Reading a minibinder interface, edit by edit

A phenylalanine projects from a strand of the target, 1,4-dihydroxy-6-naphtoate synthase from Thermoprotei, and a 73-residue minibinder gathers around it. Every structure and binding outcome here comes from computation rather than experiment.

The target sequence is MLKIAHSPDADDAYMFYGIAVGAVKLPAPFVEFLSDIETLNRLALEELLDVTAISAHALAYICDKYFVMSVGASMGDGYGPVVVARSEVAEPKYVAVPGRFTTAALLTKLALPRARAVELPFDKILDAVAAGIVDAGVLIHEGQITYERYGLKKVLDLGEWWRQETGLPTPLGLDVVRKALDREMAERITEALRESIQYADSHREEALRYAQKFARGLSLEETARFVNMYVNKYTRDMGEVGRRAVRELLERAREAAGAPDCFPEFV

The binder starts as MSREEIAKRFVRVLKEFLPSVDARVEEEDGELYIVVKTSDQFRVAAPISGYIAEDGDIVWLRVHDDGSMEVVR

The predicted pose of the binder on its target:
């Protein structure tokens, strides 16, 4: 069986809705694993997954083992992970990030080069900032919408910063297929995910209710807002602009984080 | 990579990065398994067969010689 993984997040759940309900067929039987994106990055680093969501940053370390899918990308279009802090913090020195291989961690290093990164589980970052354990934290997933409920302020939108710096969308997450499956299989899997997204779009209300089950307490309206942010035109087709954004992120990972050269192959 | 090395590395990643996830490698009657107690941090599903593991379910994944995996319980 194919080993397929994605995060238990509203945008991933929305994209996979057509596959999950059996309306869209993958080209082979599969088992599905659901975990946080940094754990998936770590499994992909060991080449233990056939089809997986990863952080775009992590691609630099698995580039020779995986194709990048032309569908399924989470790209912020002038928005992205948010750096949050308590209102009294003027210049954060210690910034919690949701894992070494996350795109959020890379963007923090680029945008706040004087800050020291502290790795925390993504779901612990809000509480750590609120409790004063760190000066600031980088929020991914639903935290990008909900941080105000904790009385925290936005210090920086890393997607806004990236757009100003590069003129490009922010490649946050990618779906990848193991090259050992060969290119033809990777293309069939990519087409199945495209059809799954099309099915979700045709059954939007049902797909959003399904996605809400993965949204960690978001309302249906908040779920729809998050899905609209990250299931966008780049998700449906990465395109030349999206591919350019991926290559730009990889170049900056090489320069700032010492990542290997990566020449991604798209399917 | 052998199926034994695949199973060992898979369990090592889970134990290292998900401290609340109970996972191990089992060998039984010449077959190799990853046994995991699922949680909100790590879930297993086989949607075509209608299987979605609930919190606290113990899932047995058979690891085949080609490194593919199959839910068997």
């Amino acid at each position: 069986m194919l080993k397929i993984a994605h995060s238990p997040d509203a945008d991933d759940a929305y994209m996979f809705y057509g596959i999950a309900v059996g309306a869209v067929k993958l080209p082979a039987p599969f088992v599905e694993f659901l975990s946080d994106i940094e754990t998936l990055n770590r499994l992909a680093l060991e080449e233990l997954l056939d089809v997986t969501a990863i952080s775009a940053h992590a691609l630099a370390y698995i580039c020779d083992k995986y194709f990048v899918m032309s569908v399924g990308a989470s790209m912020g279009d002038g928005y992205g992970p948010v750096v949050v802090a308590r209102s009294e913090v003027a210049e954060p020195k210690y910034v919690a990030v949701p894992g070494r291989f996350t795109t959020a961690a890379l963007l923090t290093k680029l945008a706040l080069p004087r800050a020291r990164a502290v790795e925390l589980p993504f779901d612990k970052i809000l509480d750590a900032v609120a409790a004063g354990i760190v000066d600031a934290g980088v929020l991914i997933h639903e935290g990008q919408i909900t941080y105000e409920r904790y009385g925290l302020k936005k210090v920086l939108d890393l997607g806004e910063w990236w757009r100003q710096e590069t003129g490009l969308p922010t490649p946050l997450g990618l779906d990848v297929v193991r090259k050992a499956l060969d290119r033809e299989m990777a293309e069939r899997i990519t087409e199945a995910l495209r059809e799954s997204i099309q099915y979700a779009d045709s059954h939007r209300e049902e797909a959003l209710r399904y996605a809400q089950k993965f949204a960690r307490g978001l309302s249906l309206e908040e779920t729809a807002r998050f899905v609209n942010m990250y299931v966008n035109k780049y998700t449906r087709d990465m395109g030349e602009v999206g591919r350019r954004a991926v290559r730009e992120l990889l170049e900056r990972a090489r320069e700032a984080a010492g990542a290997p050269d990566c020449f991604p192959e798209f399917v | 990579m052998s199926r034994e090395e695949i199973a060992k590395r898979f369990v090592r990643v889970l134990k290292e990065f998900l401290p609340s996830v109970d996972a191990r490698v089992e060998e039984e009657d010449g077959e190799l398994y990853i046994v995991v107690k699922t949680s909100d941090q790590f879930r297993v599903a086989a949607p075509i067969s209608g299987y979605i593991a609930e919190d606290g379910d113990i899932v047995w994944l058979r690891v085949h010689d080609d490194g593919s995996m199959e839910v068997v319980r």

That phenylalanine is the target's Phe33, surrounded by the binder's Phe10, Phe42, Val44 and Leu61. A binder strand pairs with the target's backbone at Glu32 and Leu34, while the binder's first helix lies against target Arg42, Leu43, Glu46 and Leu48.

The binder's Ile48, in a loop, rests on target Phe30. Should we expect isoleucine 48 to aspartate to leave binding intact, or change it? Predicted binding changes for the better, and this design becomes the running best. Aspartate touches the same ring, so the contacts do not explain the gain.

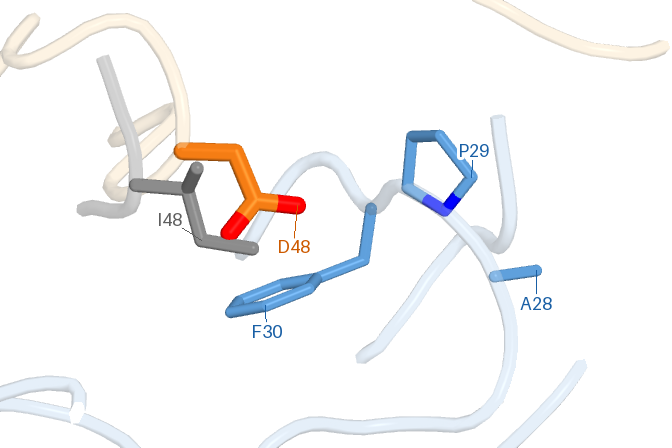
Isoleucine 48 (gray) to aspartate (orange), with target Ala28, Pro29 and Phe30 in blue. Throughout, dashed lines are the polar contacts of just the one model drawn; the discussion ignores those that don't recur across predictions.

On the binder's pairing strand, Val44 meets target Phe33. Does valine 44 to isoleucine damage binding? It doesn't; modelled binding is stable, and the running best stays. Isoleucine keeps the contact and binder Phe42 reaches target Ser35, so there seems to be room for another carbon.

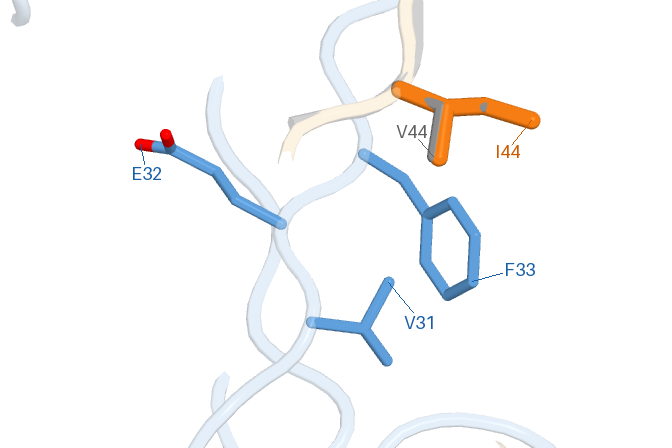
Valine 44 to isoleucine, beside target Val31, Glu32 and Phe33.

Binder Arg43 lies against target Leu34 and bonds to its backbone, Asp48 touches target Phe30, and terminal Arg73 has no lasting partner. Are arginine 43 to valine, aspartate 48 to glutamine and arginine 73 to asparagine favourable or unfavourable together? Neither; the prediction looks neutral, and they are dropped. The contacts persist, suggesting that strand pairing does not need arginine.

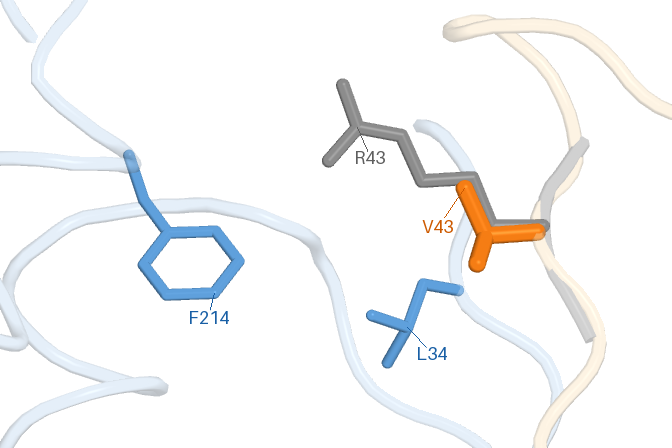
Arginine 43 to valine, near target Leu34 and Phe214.

The binder's Asp55 sits in a loop away from the interface. Will aspartate 55 to proline leave binding intact? It is predicted to, and the edit is not kept. Proline is equally out of reach, which probably explains the indifference.

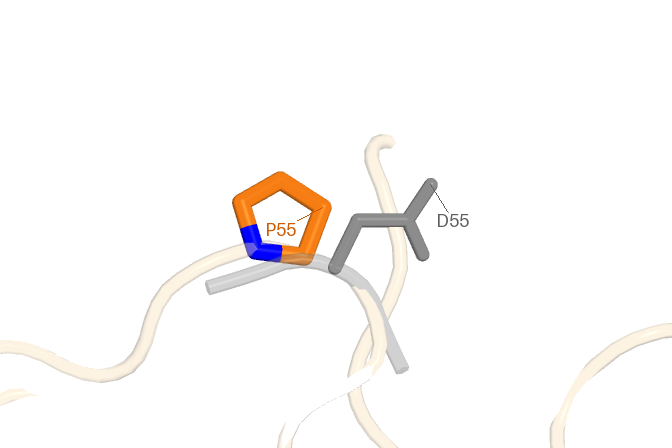
Aspartate 55 to proline, with no target residue close enough to draw.

Binder Ile6 touches target Leu48, Arg43 pairs with target Leu34, and loop residue Ser49 grazes target Met1. Do isoleucine 6 to valine, arginine 43 to glutamine and serine 49 to proline harm binding? They don't; computed binding holds, as does the running best. Each replacement keeps its partner, though binder Asp48 leaves target Phe30.

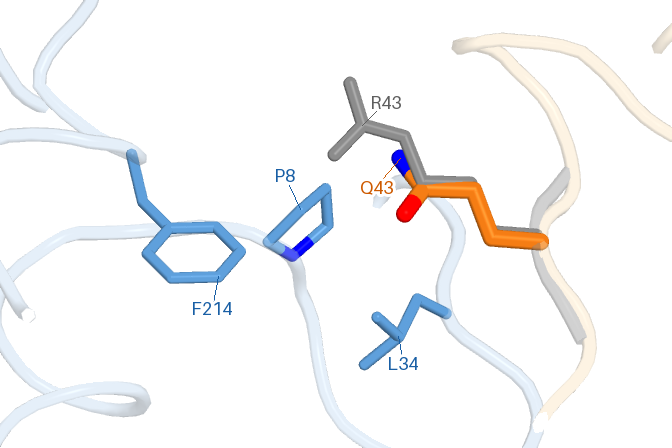
Arginine 43 to glutamine, with target Pro8, Leu34 and Phe214.

Around the end of the binder's helix, Val13 meets target Arg42 and Leu43, Phe17 skims target Thr39 and Arg42, and Leu18 touches that threonine. Do valine 13 to threonine, phenylalanine 17 to leucine and leucine 18 to methionine help or hurt? Neither, in the model, and none is kept. Positions 13 and 18 hold their contacts, and Leu17 settles against target Glu38, Thr39 and Arg42 without evident net benefit.

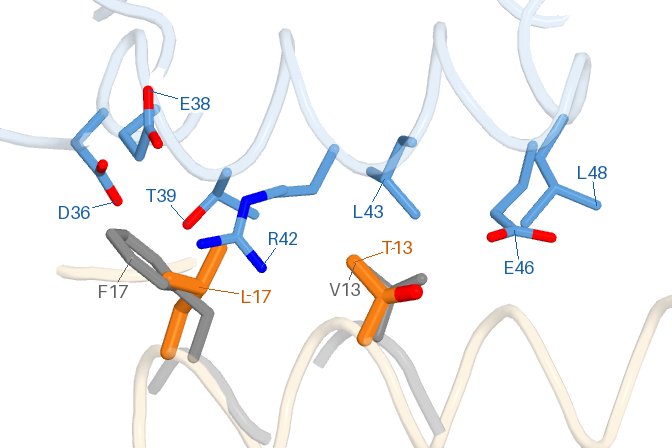
Valine 13 to threonine and phenylalanine 17 to leucine, facing target Glu38, Thr39, Arg42 and Leu43.

Binder Arg9 forms a salt bridge with target Glu46 and leans on target Leu48; binder Asp48 meets target Phe30, and Ser68 brushes target Met1. Should arginine 9 to valine, aspartate 48 to valine and serine 68 to phenylalanine change binding? They make predicted binding far worse and are discarded. Val48 adds target Pro29 and Phe68 covers Met1, but the salt bridge disappears, and binder Ile6 and Glu70 lose their contacts. The lost charge pair is a plausible cause, though it is not tested alone.

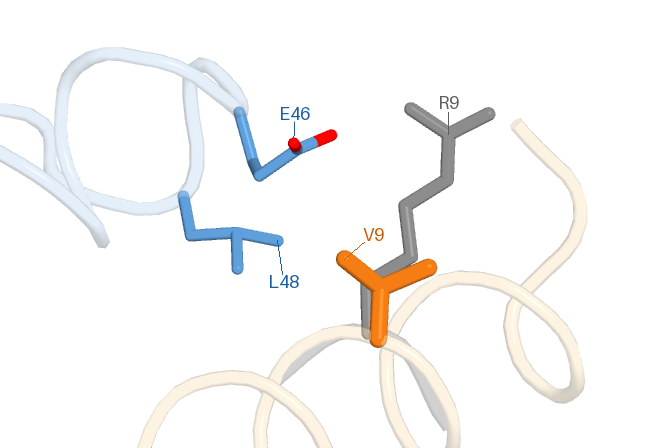
Arginine 9 to valine, opposite target Glu46 and Leu48.

Leu61 reaches from a binder strand to target Phe33. Does leucine 61 to tyrosine damage binding? It does; modelled binding suffers badly, so leucine stays. Tyrosine touches target Val31 as well as Phe33, but binder Val44 loses Phe33 and Ile6 loses target Leu48. The larger, more polar side chain probably crowds the cluster.

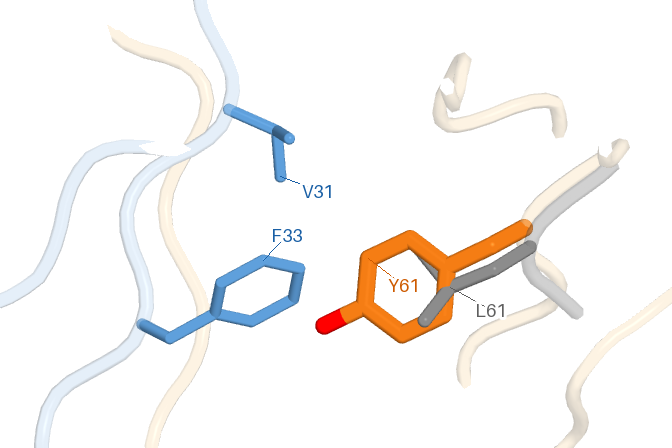
Leucine 61 to tyrosine, against target Val31 and Phe33.

Binder Arg43 pairs with target Leu34. Is arginine 43 to proline favourable or unfavourable? Unfavourable, by prediction, and it is dropped. A backbone bond survives, and binder Phe42 and Val71 gain target Ser35 and Val31, respectively. Since valine and glutamine are tolerated here, proline's rigid backbone and missing amide hydrogen may be what suits the strand poorly.

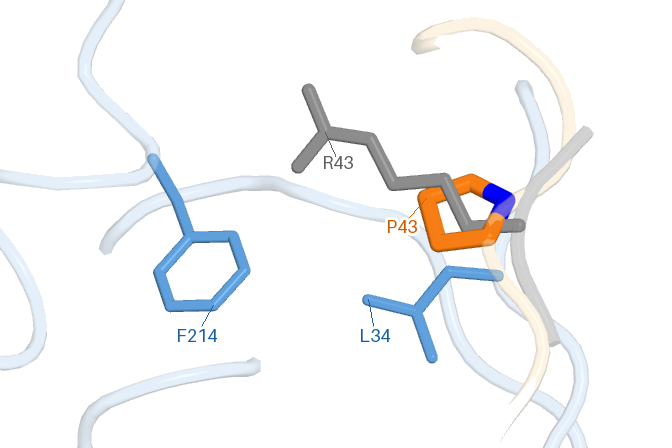
Arginine 43 to proline, near target Leu34 and Phe214.

From the binder's helix, Phe10 spans target Phe33, Leu43 and Leu48. Should phenylalanine 10 to isoleucine leave binding intact, or change it? Computed binding changes for the worse, so phenylalanine remains. Isoleucine reaches only Leu48, which binder Ile6 now loses. The shorter side chain apparently cannot bridge this hydrophobic patch.

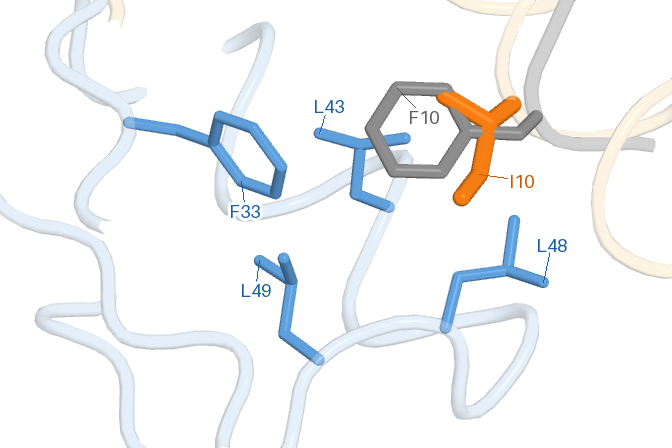
Phenylalanine 10 to isoleucine, among target Phe33, Leu43, Leu48 and Leu49.

Binder Ser49 only brushes target Met1. Does serine 49 to aspartate weaken binding? It doesn't; predicted binding is steady, and the running best stands. Aspartate is just as peripheral, so its charge probably matters little.

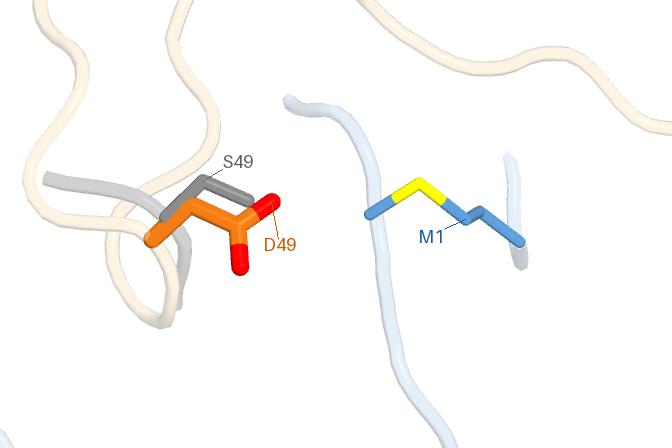
Serine 49 to aspartate, near target Met1.

The binder's Ile6 rests on target Leu48. Is isoleucine 6 to valine, alone this time, a help or a hindrance? Neither; it looks neutral in the model and is set aside. Valine still reaches the leucine, so the missing carbon seems dispensable.

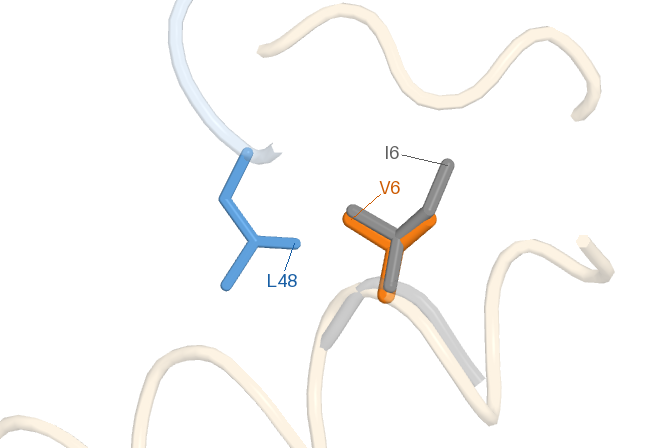
Isoleucine 6 to valine, beside target Leu48.

The binder's Met1 and Leu14 lightly touch target Glu46 and Thr39, respectively, while Ile6 meets target Leu48. Will methionine 1 to lysine, isoleucine 6 to leucine and leucine 14 to histidine alter binding? Predicted binding worsens, and the step is discarded. His14 presses on target Thr39 and Leu43, Leu6 scarcely reaches Leu48, and Lys1 has no steady partner. Despite gains elsewhere along the helix, binder Phe10, Leu18 and Gln41 lose contacts, suggesting a shift that cannot be assigned to one edit.

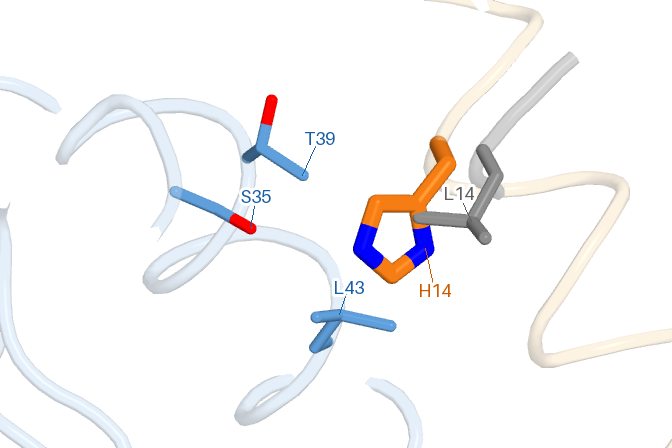
Leucine 14 to histidine, with target Ser35, Thr39 and Leu43.

Binder Ala45 pairs with target Glu32, Asp48 touches target Phe30, and Met69 lies along target Lys3. Do alanine 45 to tyrosine, aspartate 48 to leucine and methionine 69 to valine damage binding? They do; computed binding falls sharply, and all are dropped. Tyr45 adds target Leu34 and Val69 bonds to target Met1's backbone, but the new leucine only grazes Phe30, and binder Ile6 loses its contact. Bulk on the pairing strand may contribute, though the contacts identify no clear cause.

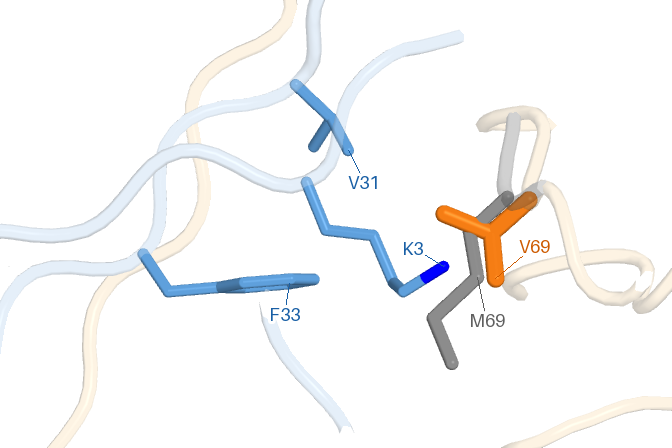
Methionine 69 to valine, near target Lys3, Val31 and Phe33.

Binder Val13 meets target Arg42 and Leu43, Ala45 pairs with target Glu32, and Pro47 sits on target Phe30. Are valine 13 to tyrosine, alanine 45 to tyrosine and proline 47 to tyrosine favourable or unfavourable? Strongly unfavourable, by prediction, so the running best stands. Tyr13 hydrogen-bonds to target Glu46, Tyr45 reaches target Leu34, and Tyr47 bonds to target Glu32 and Tyr210. Yet binder positions 10 and 13 both lose target Leu43, so the rings may be prying apart a close fit.

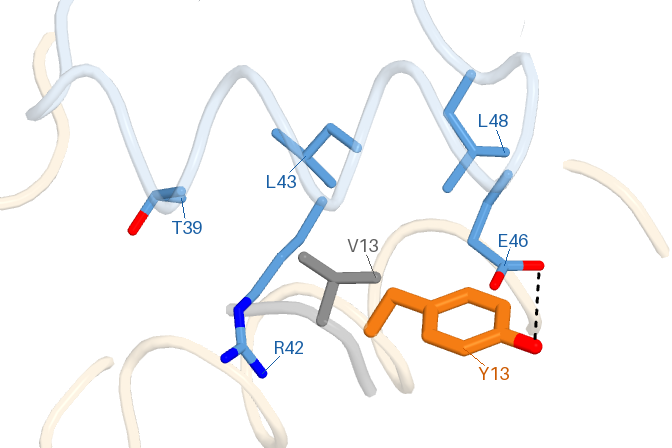
Valine 13 to tyrosine, facing target Arg42, Leu43, Glu46 and Leu48.

Binder Phe17 skims target Thr39 and Arg42, Val44 touches target Phe33, and strand residue Ile52 has no regular target contact. Should phenylalanine 17 to glutamine, valine 44 to isoleucine and isoleucine 52 to alanine leave binding intact, or change it? Predicted binding changes for the better, giving a new running best. Gln17 settles against Thr39 and Arg42, Ile44 keeps Phe33, binder Phe42 gains target Ser35, and Ala52 stays off the interface. Glutamine may suit its polar neighbours, but it is not tested separately, and Ile44 alone looks neutral.

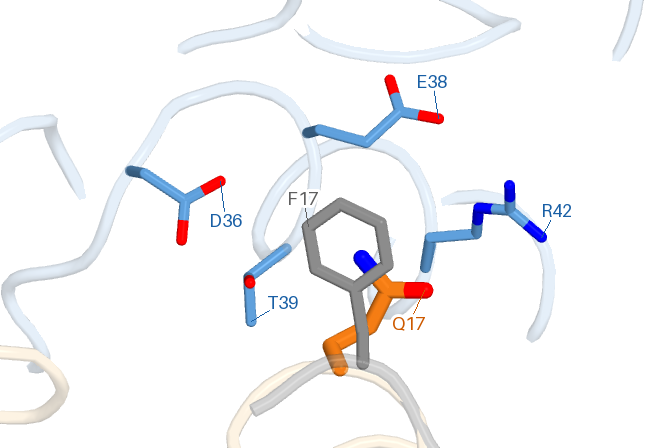
Phenylalanine 17 to glutamine, beside target Asp36, Glu38, Thr39 and Arg42.

That design is the overall best, carrying Gln17, Ile44, Asp48 and Ala52, and is predicted to bind better than the start.

Its sequence is MSREEIAKRFVRVLKEQLPSVDARVEEEDGELYIVVKTSDQFRIAAPDSGYAAEDGDIVWLRVHDDGSMEVVR

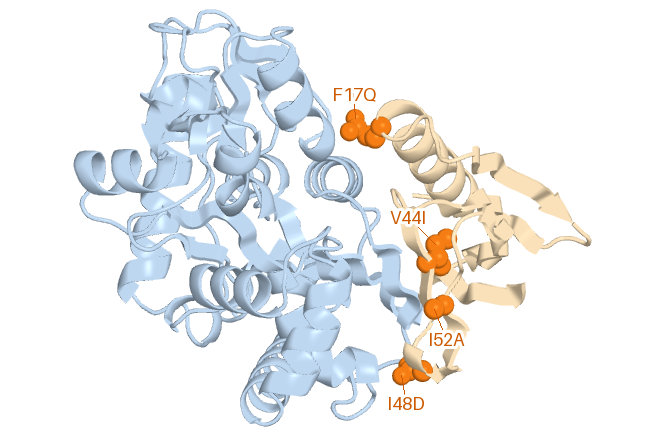
The final complex, with the target pale blue, the binder pale orange and the changed side chains as orange spheres.

So what does this target want? The predictions favour a closely fitted hydrophobic cluster around its Phe33: aromatic rings at binder positions 10 and 42, leucine at 61, and valine or isoleucine at 44. They favour backbone pairing through positions 43 and 45, with several side chains tolerated at 43. Along the binder's helix, the best design keeps compact branched residues at 6 and 13 and arginines at 9 and 12 opposite target Glu46. At the edges, aspartate is preferred to isoleucine at 48, and glutamine at 17 belongs to a favourable combination.

The predictions argue against proline at 43, tyrosine at 61 and shrinking Phe10 to isoleucine. Less certainly, because those edits come in groups, they warn against removing Arg9 or placing bulky rings at 13, 45 and 47. Extra contacts are a poor guide when they come at the cost of the fit against the target's Phe33, Leu43 and Leu48.